Designing a minibinder against a DUF2958 family protein

The starting design was a helical minibinder of 89 residues, modelled with its first three helices against a largely loop-built surface of a DUF2958 family protein from Halanaerobium. The target sequence may represent just one domain of that protein.

Target: MKLLTKEIEKKLPAIEEAKNSENCIVQVKYFHPLSSWTWYVAGYTDDHFWGLVDGDFLETGLISLEELKSVKLLGLGVERDLHFEPKPMSEVRKEIQKTRR

Starting binder: NSPDFISARMARQIRENADKIYKKIAKLMSNPERIDKAMDAFREFYEILGDREKLIRILSSILENEKEYGLTPEARRRLQAMLKELESQ

Structure prediction before any mutation:
Amino acid sequence: MKLLTKEIEKKLPAIEEAKNSENCIVQVKYFHPLSSWTWYVAGYTDDHFWGLVDGDFLETGLISLEELKSVKLLGLGVERDLHFEPKPMSEVRKEIQKTRR
Amino acid sequence: NSPDFISARMARQIRENADKIYKKIAKLMSNPERIDKAMDAFREFYEILGDREKLIRILSSILENEKEYGLTPEARRRLQAMLKELESQ
């Protein structure tokens, strides 16, 4: 599955623009089908995304595109959620916190 | 920042939650195109863990709750065959 398309790249602001926005929009969601790890991407510059990472902790950070492409667990890689609708990062945080309880 | 960093953290989480991971693999089988990859994942994870009785219990639980996992007839047959092989050892 292709993680970064030209359409997605066009939607993503530069990382510095996304980091400095109070209402940055998460444009794409990546996940691994066998884990709880999820990446909510709001910015892109060169080979890196920036966004909200729901892994061991819920935190923002840089996400290497090449690292995402290289993830393999039991023969399965990272997938793009094709049904994800873009939304503010604050809404994503609320949804995650409600689900985790 | 290292690529190995994400994979290592995810692998630890997977090993610590074996029952949950097996059940997630089973849910992939609701898509007929993913059945082969799901079966390979069952075998690979079993090779890592080696706990025969756990996999028997989990496969039995999945087969008792086929609707929850959306199992197709092919997926059911594949899991039943795996369970039978494990029980014969």

In the binder's first helix, Ile6, Arg9 and Met10 gathered around the target's Trp37, Gln13 made hydrogen bonds, and Ile14 leaned on the target's Leu73. Lys24 and Ile25 in the second helix met the target's Leu34. The third helix lay along the target loop carrying Leu74 and Leu76, and its Arg34 formed a salt bridge with the target's Glu79.

Every structure and change in binding described here was computed, and none was measured in a lab. Each variant added binder mutations to the best design so far, the incumbent, and was compared with it.

The first variant was M10Q/I25M. Met10 sat among the target's His32, Trp37, Trp39, Val71 and Leu73, while Ile25 rested against its Leu34. Predicted affinity fell sharply, and the starting design stayed. The model could not place the variant reliably. A polar amide may be ill suited to the greasy pocket around Met10, though the second mutation could have contributed.

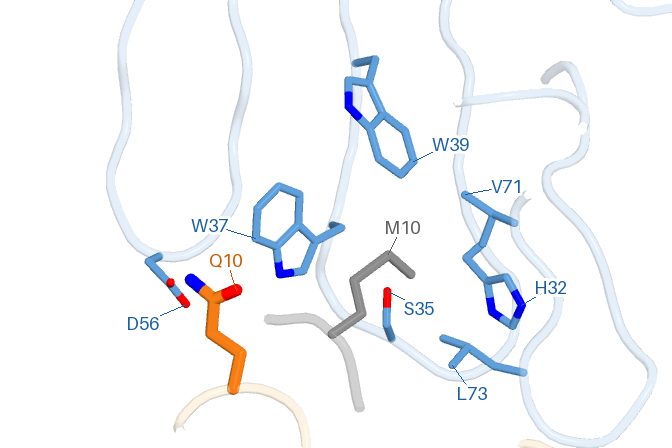
M10Q laid onto the earlier pose near the target's Trp37, Trp39 and Leu73, with the old side chain gray, the new one orange and target residues blue. Only one of the repeated predictions is pictured each time, with dashes for its possible hydrogen bonds; the discussion ignores those that don't recur across predictions.

Next came S7T/K24Y/A41L/E44F. Ser7 grazed the target's Val71 and Leu73, Lys24 lay against its Leu34, and Glu44 contacted its Leu74, which Ala41 only brushed. The modelled interaction became much weaker, with no trustworthy pose, and the variant was dropped. All four replacements were larger, so crowding is one possible explanation.

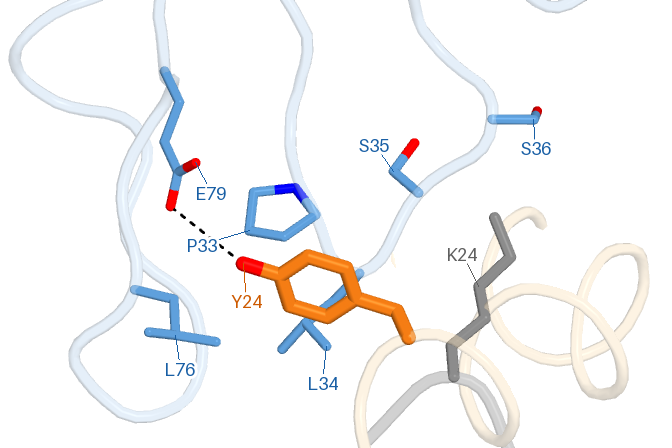
K24Y beside the target's Pro33, Leu34 and Ser35.

A11M/Q13E/K24R/A81G touched three helices. Ala11 hardly reached the target's Leu73, Gln13 hydrogen-bonded to its Ser36 and Trp37, and Lys24 met its Leu34. Ala81 made no lasting contact. This variant was expected to be a much stronger binder and became the incumbent.

The binder's Met11 now pressed against the target's Leu73. Glu13 nestled against the target's Ser35 and Ser36, hydrogen-bonding to both and to the Ser36 backbone. Arg24 kept the contact with the target's Leu34 and added a hydrogen bond to its backbone, while Gly81 stayed clear. A carboxylate accepts hydrogen bonds well from serines, and arginine readily donates them to backbone carbonyls. Any of the three new interactions could have helped.

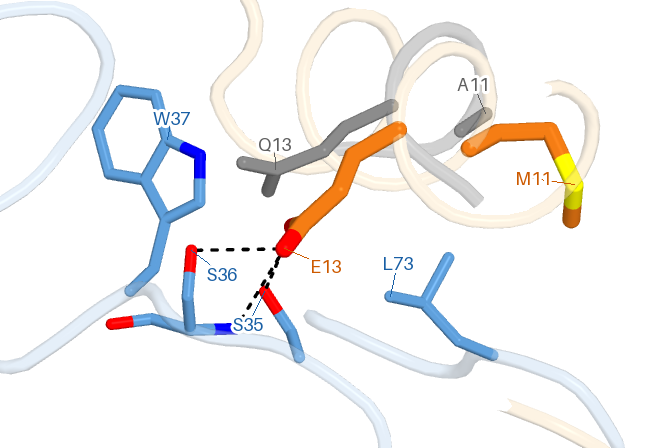
Q13E and A11M with the target's Ser35, Ser36, Trp37 and Leu73.

F5E/K37S changed two residues on the rim. Phe5 skimmed the target's Glu67, and Lys37 now only skimmed its Gly75 and Leu76. Predicted affinity was about the same, so the incumbent stood. Glu5 had no regular partner, and Ser37 still brushed the target's Leu76. Elsewhere, the backbone hydrogen bond to the target's Glu67 passed from the binder's Ile6 to Ser2, amid other small gains and losses. Neither original side chain seemed essential.

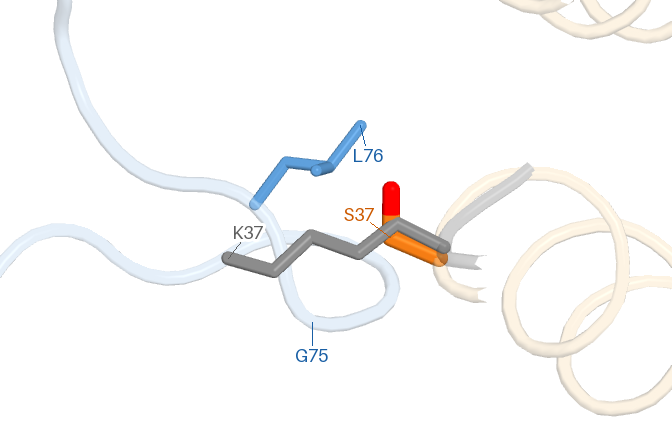
K37S near the target's Gly75 and Leu76.

In F5W/E13N/R34L/F45M, the lightly engaged Phe5 was replaced along with Glu13, partner of the two target serines. The other mutations removed Arg34, which paired with the target's Glu79, and Phe45, which lay against its Leu74. By the model, this variant was far less likely to bind, and it was discarded. No dependable pose emerged. Asparagine is shorter than glutamate and leucine cannot form a salt bridge, so two polar anchors may have gone at once.

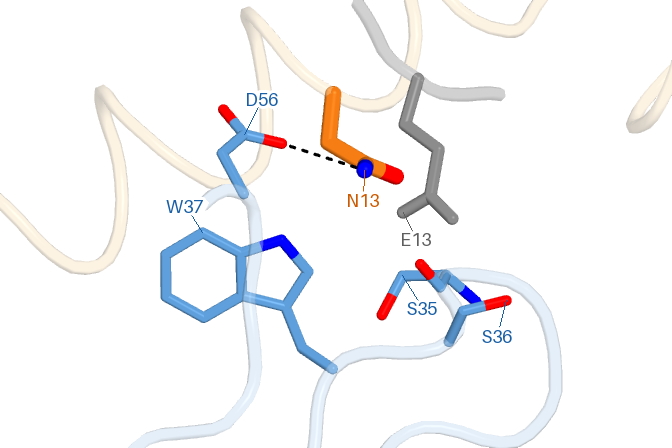
E13N with the target's Ser35, Ser36 and Trp37.

F5R/S7V/A41T/I48T altered four glancing contacts: Phe5 with the target's Glu67, Ser7 with its Val71 to Leu73, and Ala41 and Ile48 with its Leu74. The modelled interaction weakened greatly, leaving the incumbent in place. Yet Val7 settled against the target's Val71, and Thr41 met its Leu74 and hydrogen-bonded to that residue's backbone. Arg5 found no partner and Thr48 stayed marginal. These contacts do not explain the loss, although three new beta-branched residues might have strained the helices.

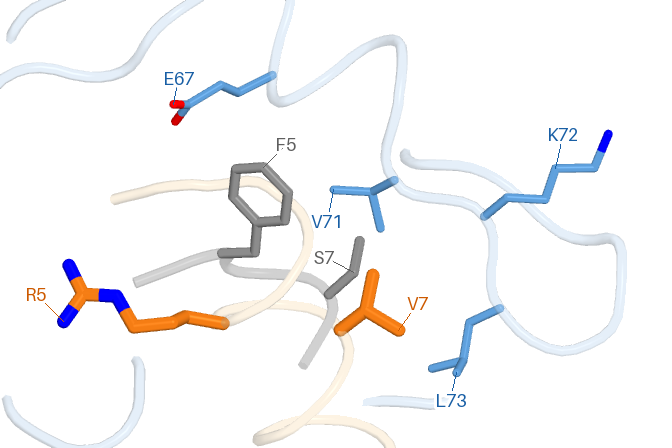
S7V and F5R near the target's Glu67, Val71, Lys72 and Leu73.

S7T/E13L/R34L/K37H combined changes at two peripheral residues, Ser7 and Lys37, with replacement of the serine-binding Glu13 and the salt-bridging Arg34. The result was expected to be a far weaker binder and was not kept. Its position on the target was uncertain. Leucine side chains can supply neither hydrogen bonds nor charge, a plausible cause, though the two sites could not be judged separately.

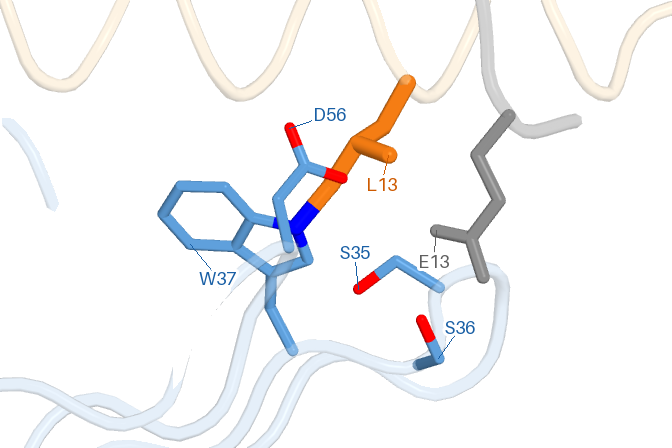
E13L beside the target's Ser35, Ser36 and Trp37.

I6L/E16A stayed within the first helix. In the incumbent, Ile6 touched the target's Glu67 and made a backbone hydrogen bond with it, while Glu16 had no consistent contact. Predicted affinity increased, and both mutations were carried forward. Leu6 kept those interactions and also reached the target's Trp37, Trp39 and Val71. Leucine branches farther from the backbone than isoleucine, which may fit this hydrophobic patch better. Ala16 touched nothing, but alanine favors helices and could have helped indirectly.

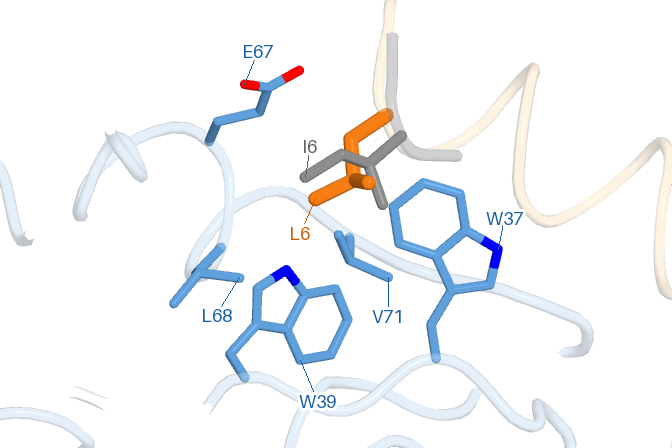
I6L among the target's Trp37, Trp39, Glu67 and Val71.

R9H/E13Y put rings at two polar positions. Arg9 lay against the target's Trp37 and formed a salt bridge with its Asp56, and Glu13 held the two target serines. The modelled interaction got weaker, so the incumbent remained. His9 still met both partners, with a hydrogen bond in place of the salt bridge, but Tyr13 merely grazed the serines. Losing that hydrogen-bond network, the charge pair, or both probably accounted for the decline.

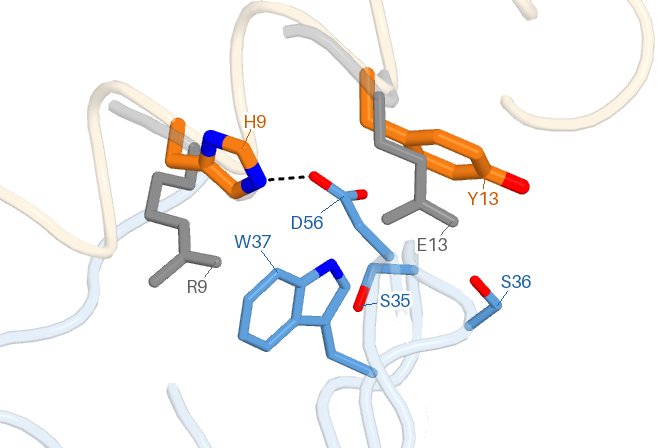
E13Y and R9H with the target's Ser35, Ser36, Trp37 and Asp56.

L6K/M10L changed neighbors on one helical face. Both Leu6 and Met10 contacted the target's Trp37, Trp39 and Val71, with Met10 extending to its His32 and Leu73. Predicted affinity dropped steeply, and the variant was set aside. The model found no convincing arrangement. M10L preserves hydrophobic character, whereas L6K brings a charge into a largely nonpolar patch, making lysine the likelier culprit.

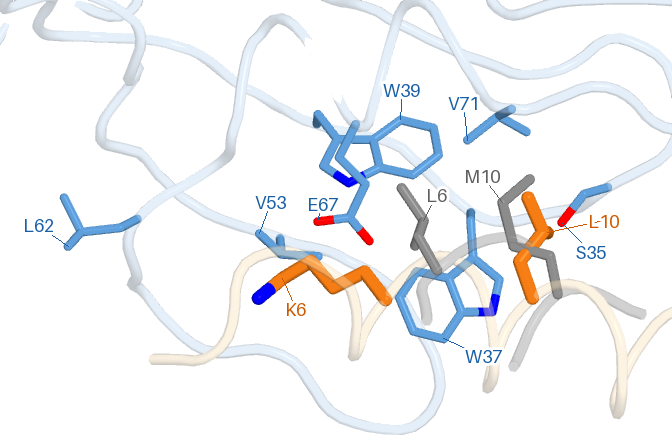
M10L and L6K near the target's Trp37, Trp39, Glu67 and Val71.

E44G/F45N replaced two third-helix residues that both rested on the target's Leu74. By the model, binding became much less likely, and the incumbent was retained. Gly44 scarcely reached that leucine, while Asn45 still touched it. A small amide offers poorer cover for a hydrophobic side chain than a phenyl ring does, and glycine may also have loosened the helix.

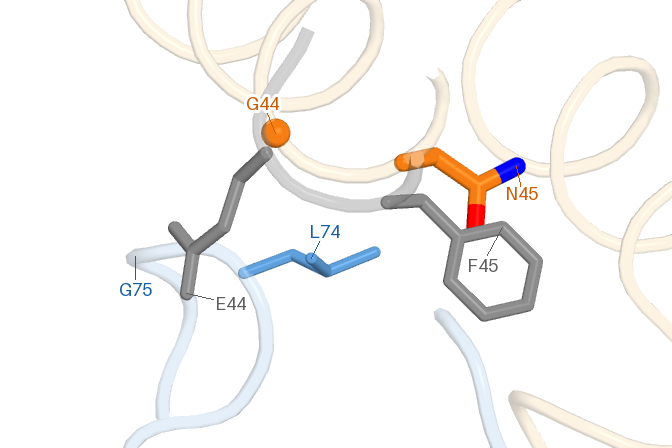
E44G and F45N beside the target's Leu74 and Gly75.

With R9D/E44H, the residues at stake were Arg9, next to the target's Trp37 and Asp56, and Glu44, against its Leu74. The modelled interaction was far weaker and the variant was rejected. It had no reliable pose. Aspartate at position 9 would face the target's Asp56 with a like charge, so repulsion is a reasonable guess, though His44 may share the blame.

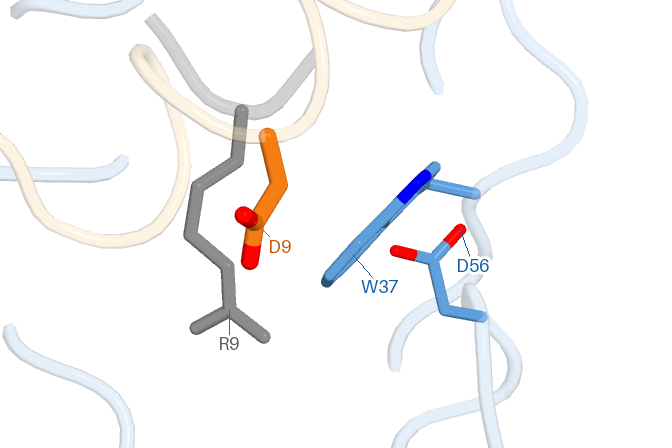
R9D with the target's Trp37 and Asp56.

R24H/A41F exchanged Arg24, which contacted the target's Leu34 and hydrogen-bonded to its backbone, and Ala41, just within reach of its Leu74. A large decrease in predicted affinity ruled this variant out. The model could not settle on a placement. Histidine may be too short to make the backbone bond, and phenylalanine may need more room than the alanine site offers.

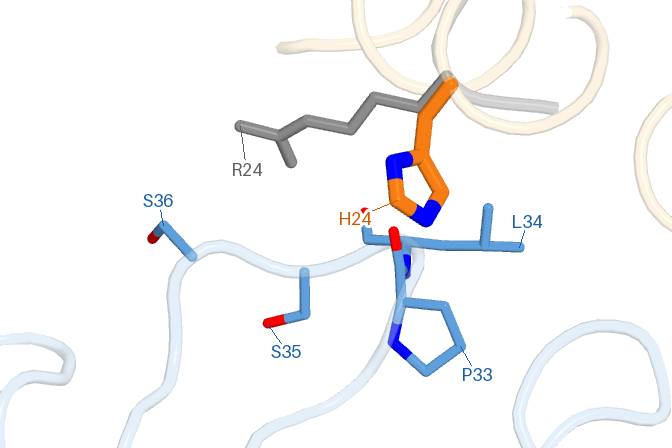
R24H laid onto the earlier pose near the target's Pro33, Leu34 and Ser35.

M10L/I21T revisited Met10 in its pocket by the target's tryptophans and also changed Ile21, which lightly touched the target's Leu34 and Leu74. This design was expected to be a stronger binder and took over as incumbent. Leu10 kept only the target's Trp37 and Leu73 as partners, and Thr21 remained peripheral. The binder's Ile14 gained contact with the target's Leu34, and Arg24 with its Ser35, while Glu13 lost some packing against its Ser36.

A small resettling of the binder may explain the gain, which cannot be assigned to either mutation alone. Leucine was evidently acceptable at position 10, adding to the suspicion of Lys6 in L6K/M10L.

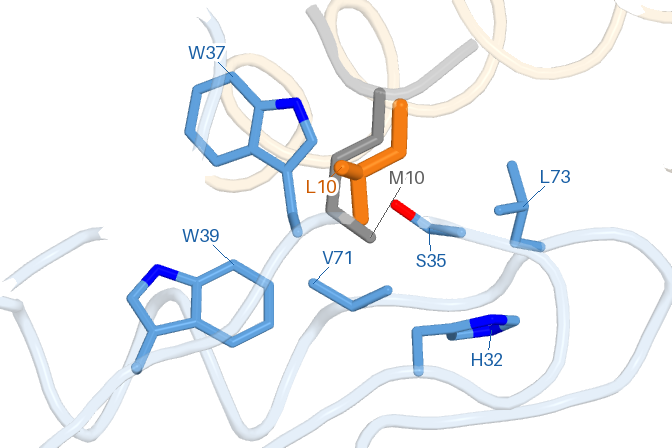
M10L with the target's His32, Trp37, Trp39, Val71 and Leu73.

T21I/R24L/I25F/E44Y made the binder's surface more hydrophobic. Thr21 sat near the target's Leu34 and Leu74, Arg24 engaged its Leu34 and Ser35, Ile25 its Leu34, and Glu44 its Leu74. The modelled interaction weakened drastically, no credible pose was found, and the incumbent stayed. Isoleucine had been tolerated at position 21 before, so the lost arginine hydrogen bond and the two bulky rings are the more likely causes.

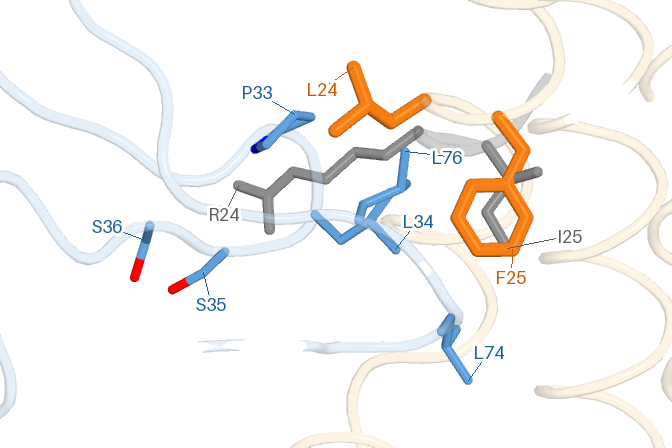
R24L and I25F laid onto the earlier pose near the target's Pro33, Leu34, Ser35 and Leu74.

R24E/F45H reversed the charge of Arg24, at the target's Leu34 backbone, and swapped the ring of Phe45, on its Leu74. This variant was far less likely to bind, by the model, and went no further. Its pose was again uncertain. Glutamate cannot donate a hydrogen bond to a carbonyl, and histidine is a more polar partner for leucine, so either change could have hurt.

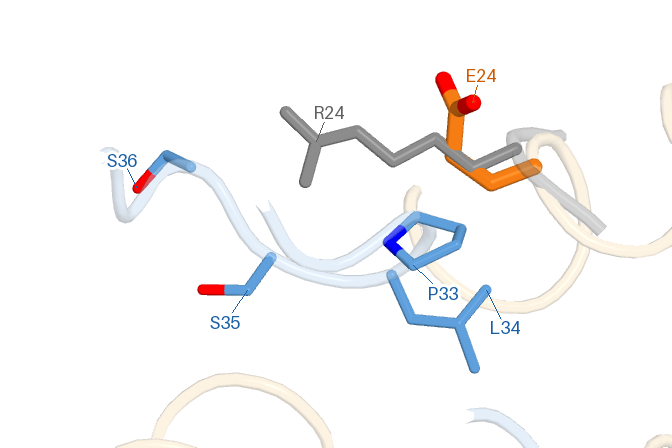
R24E beside the target's Pro33, Leu34 and Ser35.

K20L/I58V involved Lys20 in the second helix and Ile58 in the fourth, neither in regular contact with the target. Predicted affinity hardly moved, and the incumbent was kept. Both replacements stayed off the interface, which probably explains the result, although the binder's Leu10 picked up a contact with the target's Val71.

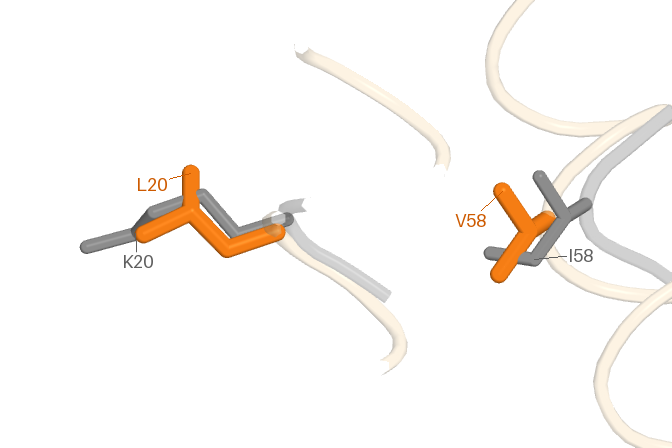
K20L and I58V, with no target residue close enough to be drawn.

I58V/L63I made two conservative swaps in the fourth helix, where neither Ile58 nor Leu63 engaged the target. The modelled interaction was essentially unchanged, and neither mutation was adopted. The new side chains also made no lasting contact, so they presumably had little means of affecting binding.

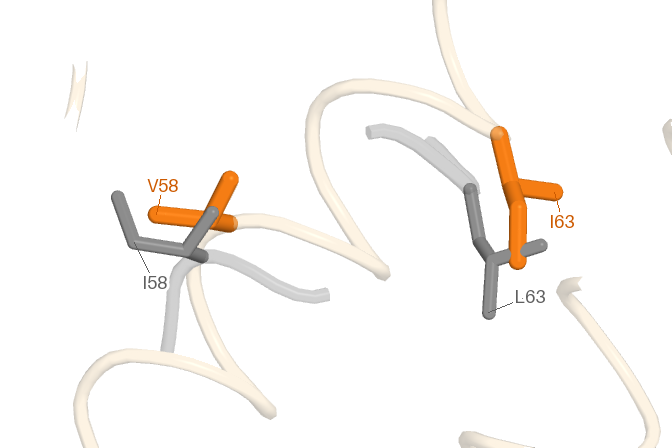
I58V and L63I, with no target residue near enough to show.

The best design overall was therefore the one that emerged from M10L/I21T, carrying I6L/M10L/A11M/Q13E/E16A/I21T/K24R/A81G relative to the start. It was expected to be a much stronger binder than the starting design, and the model was confident in its interface.

Final binder: NSPDFLSARLMREIRANADKTYKRIAKLMSNPERIDKAMDAFREFYEILGDREKLIRILSSILENEKEYGLTPEARRRLQGMLKELESQ

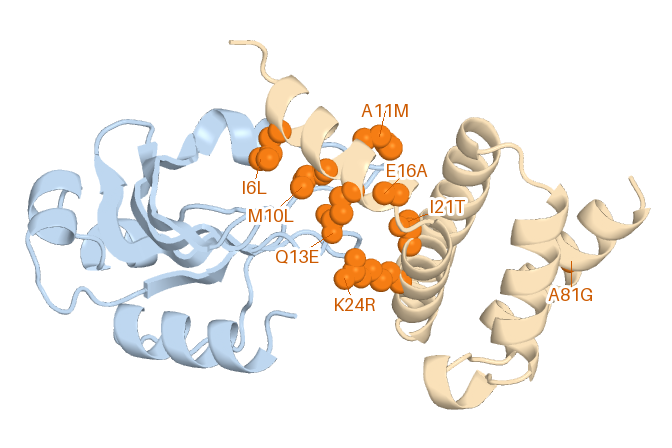
The whole final complex, with the target pale blue, the binder pale orange and side chains that differ from the start as orange spheres.

For this target, the predictions favor a hydrophobic stripe along the binder's first helix. Leucines at positions 6 and 10 cover the patch around the target's Trp37, Met11 meets its Leu73, and Ile14 spans its Leu34, Leu73 and Leu74. The binder's Ile25 and Leu28 extend the cover to the target's Leu34 and Pro33, while Phe45 and Glu44 rest on its Leu74.

Around that core, the predictions favor specific polar partners: glutamate at binder position 13 for the target's Ser35 and Ser36, arginine at 24 for its Leu34 backbone, and arginine at 34 for its Glu79. Arg9 is worth keeping against the target's Trp37, although its salt bridge to the target's Asp56 was absent from the final model. The binder's Ser7 adds a hydrogen bond to the target's Lys72 backbone.

The predictions disfavor charged or polar residues at binder positions 6 and 10, an acid at 9, trading away Glu13, Arg24, Arg34 or Phe45, and added bulk at 25, 41 and 44. Because mutations always came in groups, these warnings are inferences from combinations. Changes at positions 5, 20, 37, 58 and 63 could leave predicted affinity about where it was, so the contacts with the target's tryptophans, serines and loop leucines deserve attention first.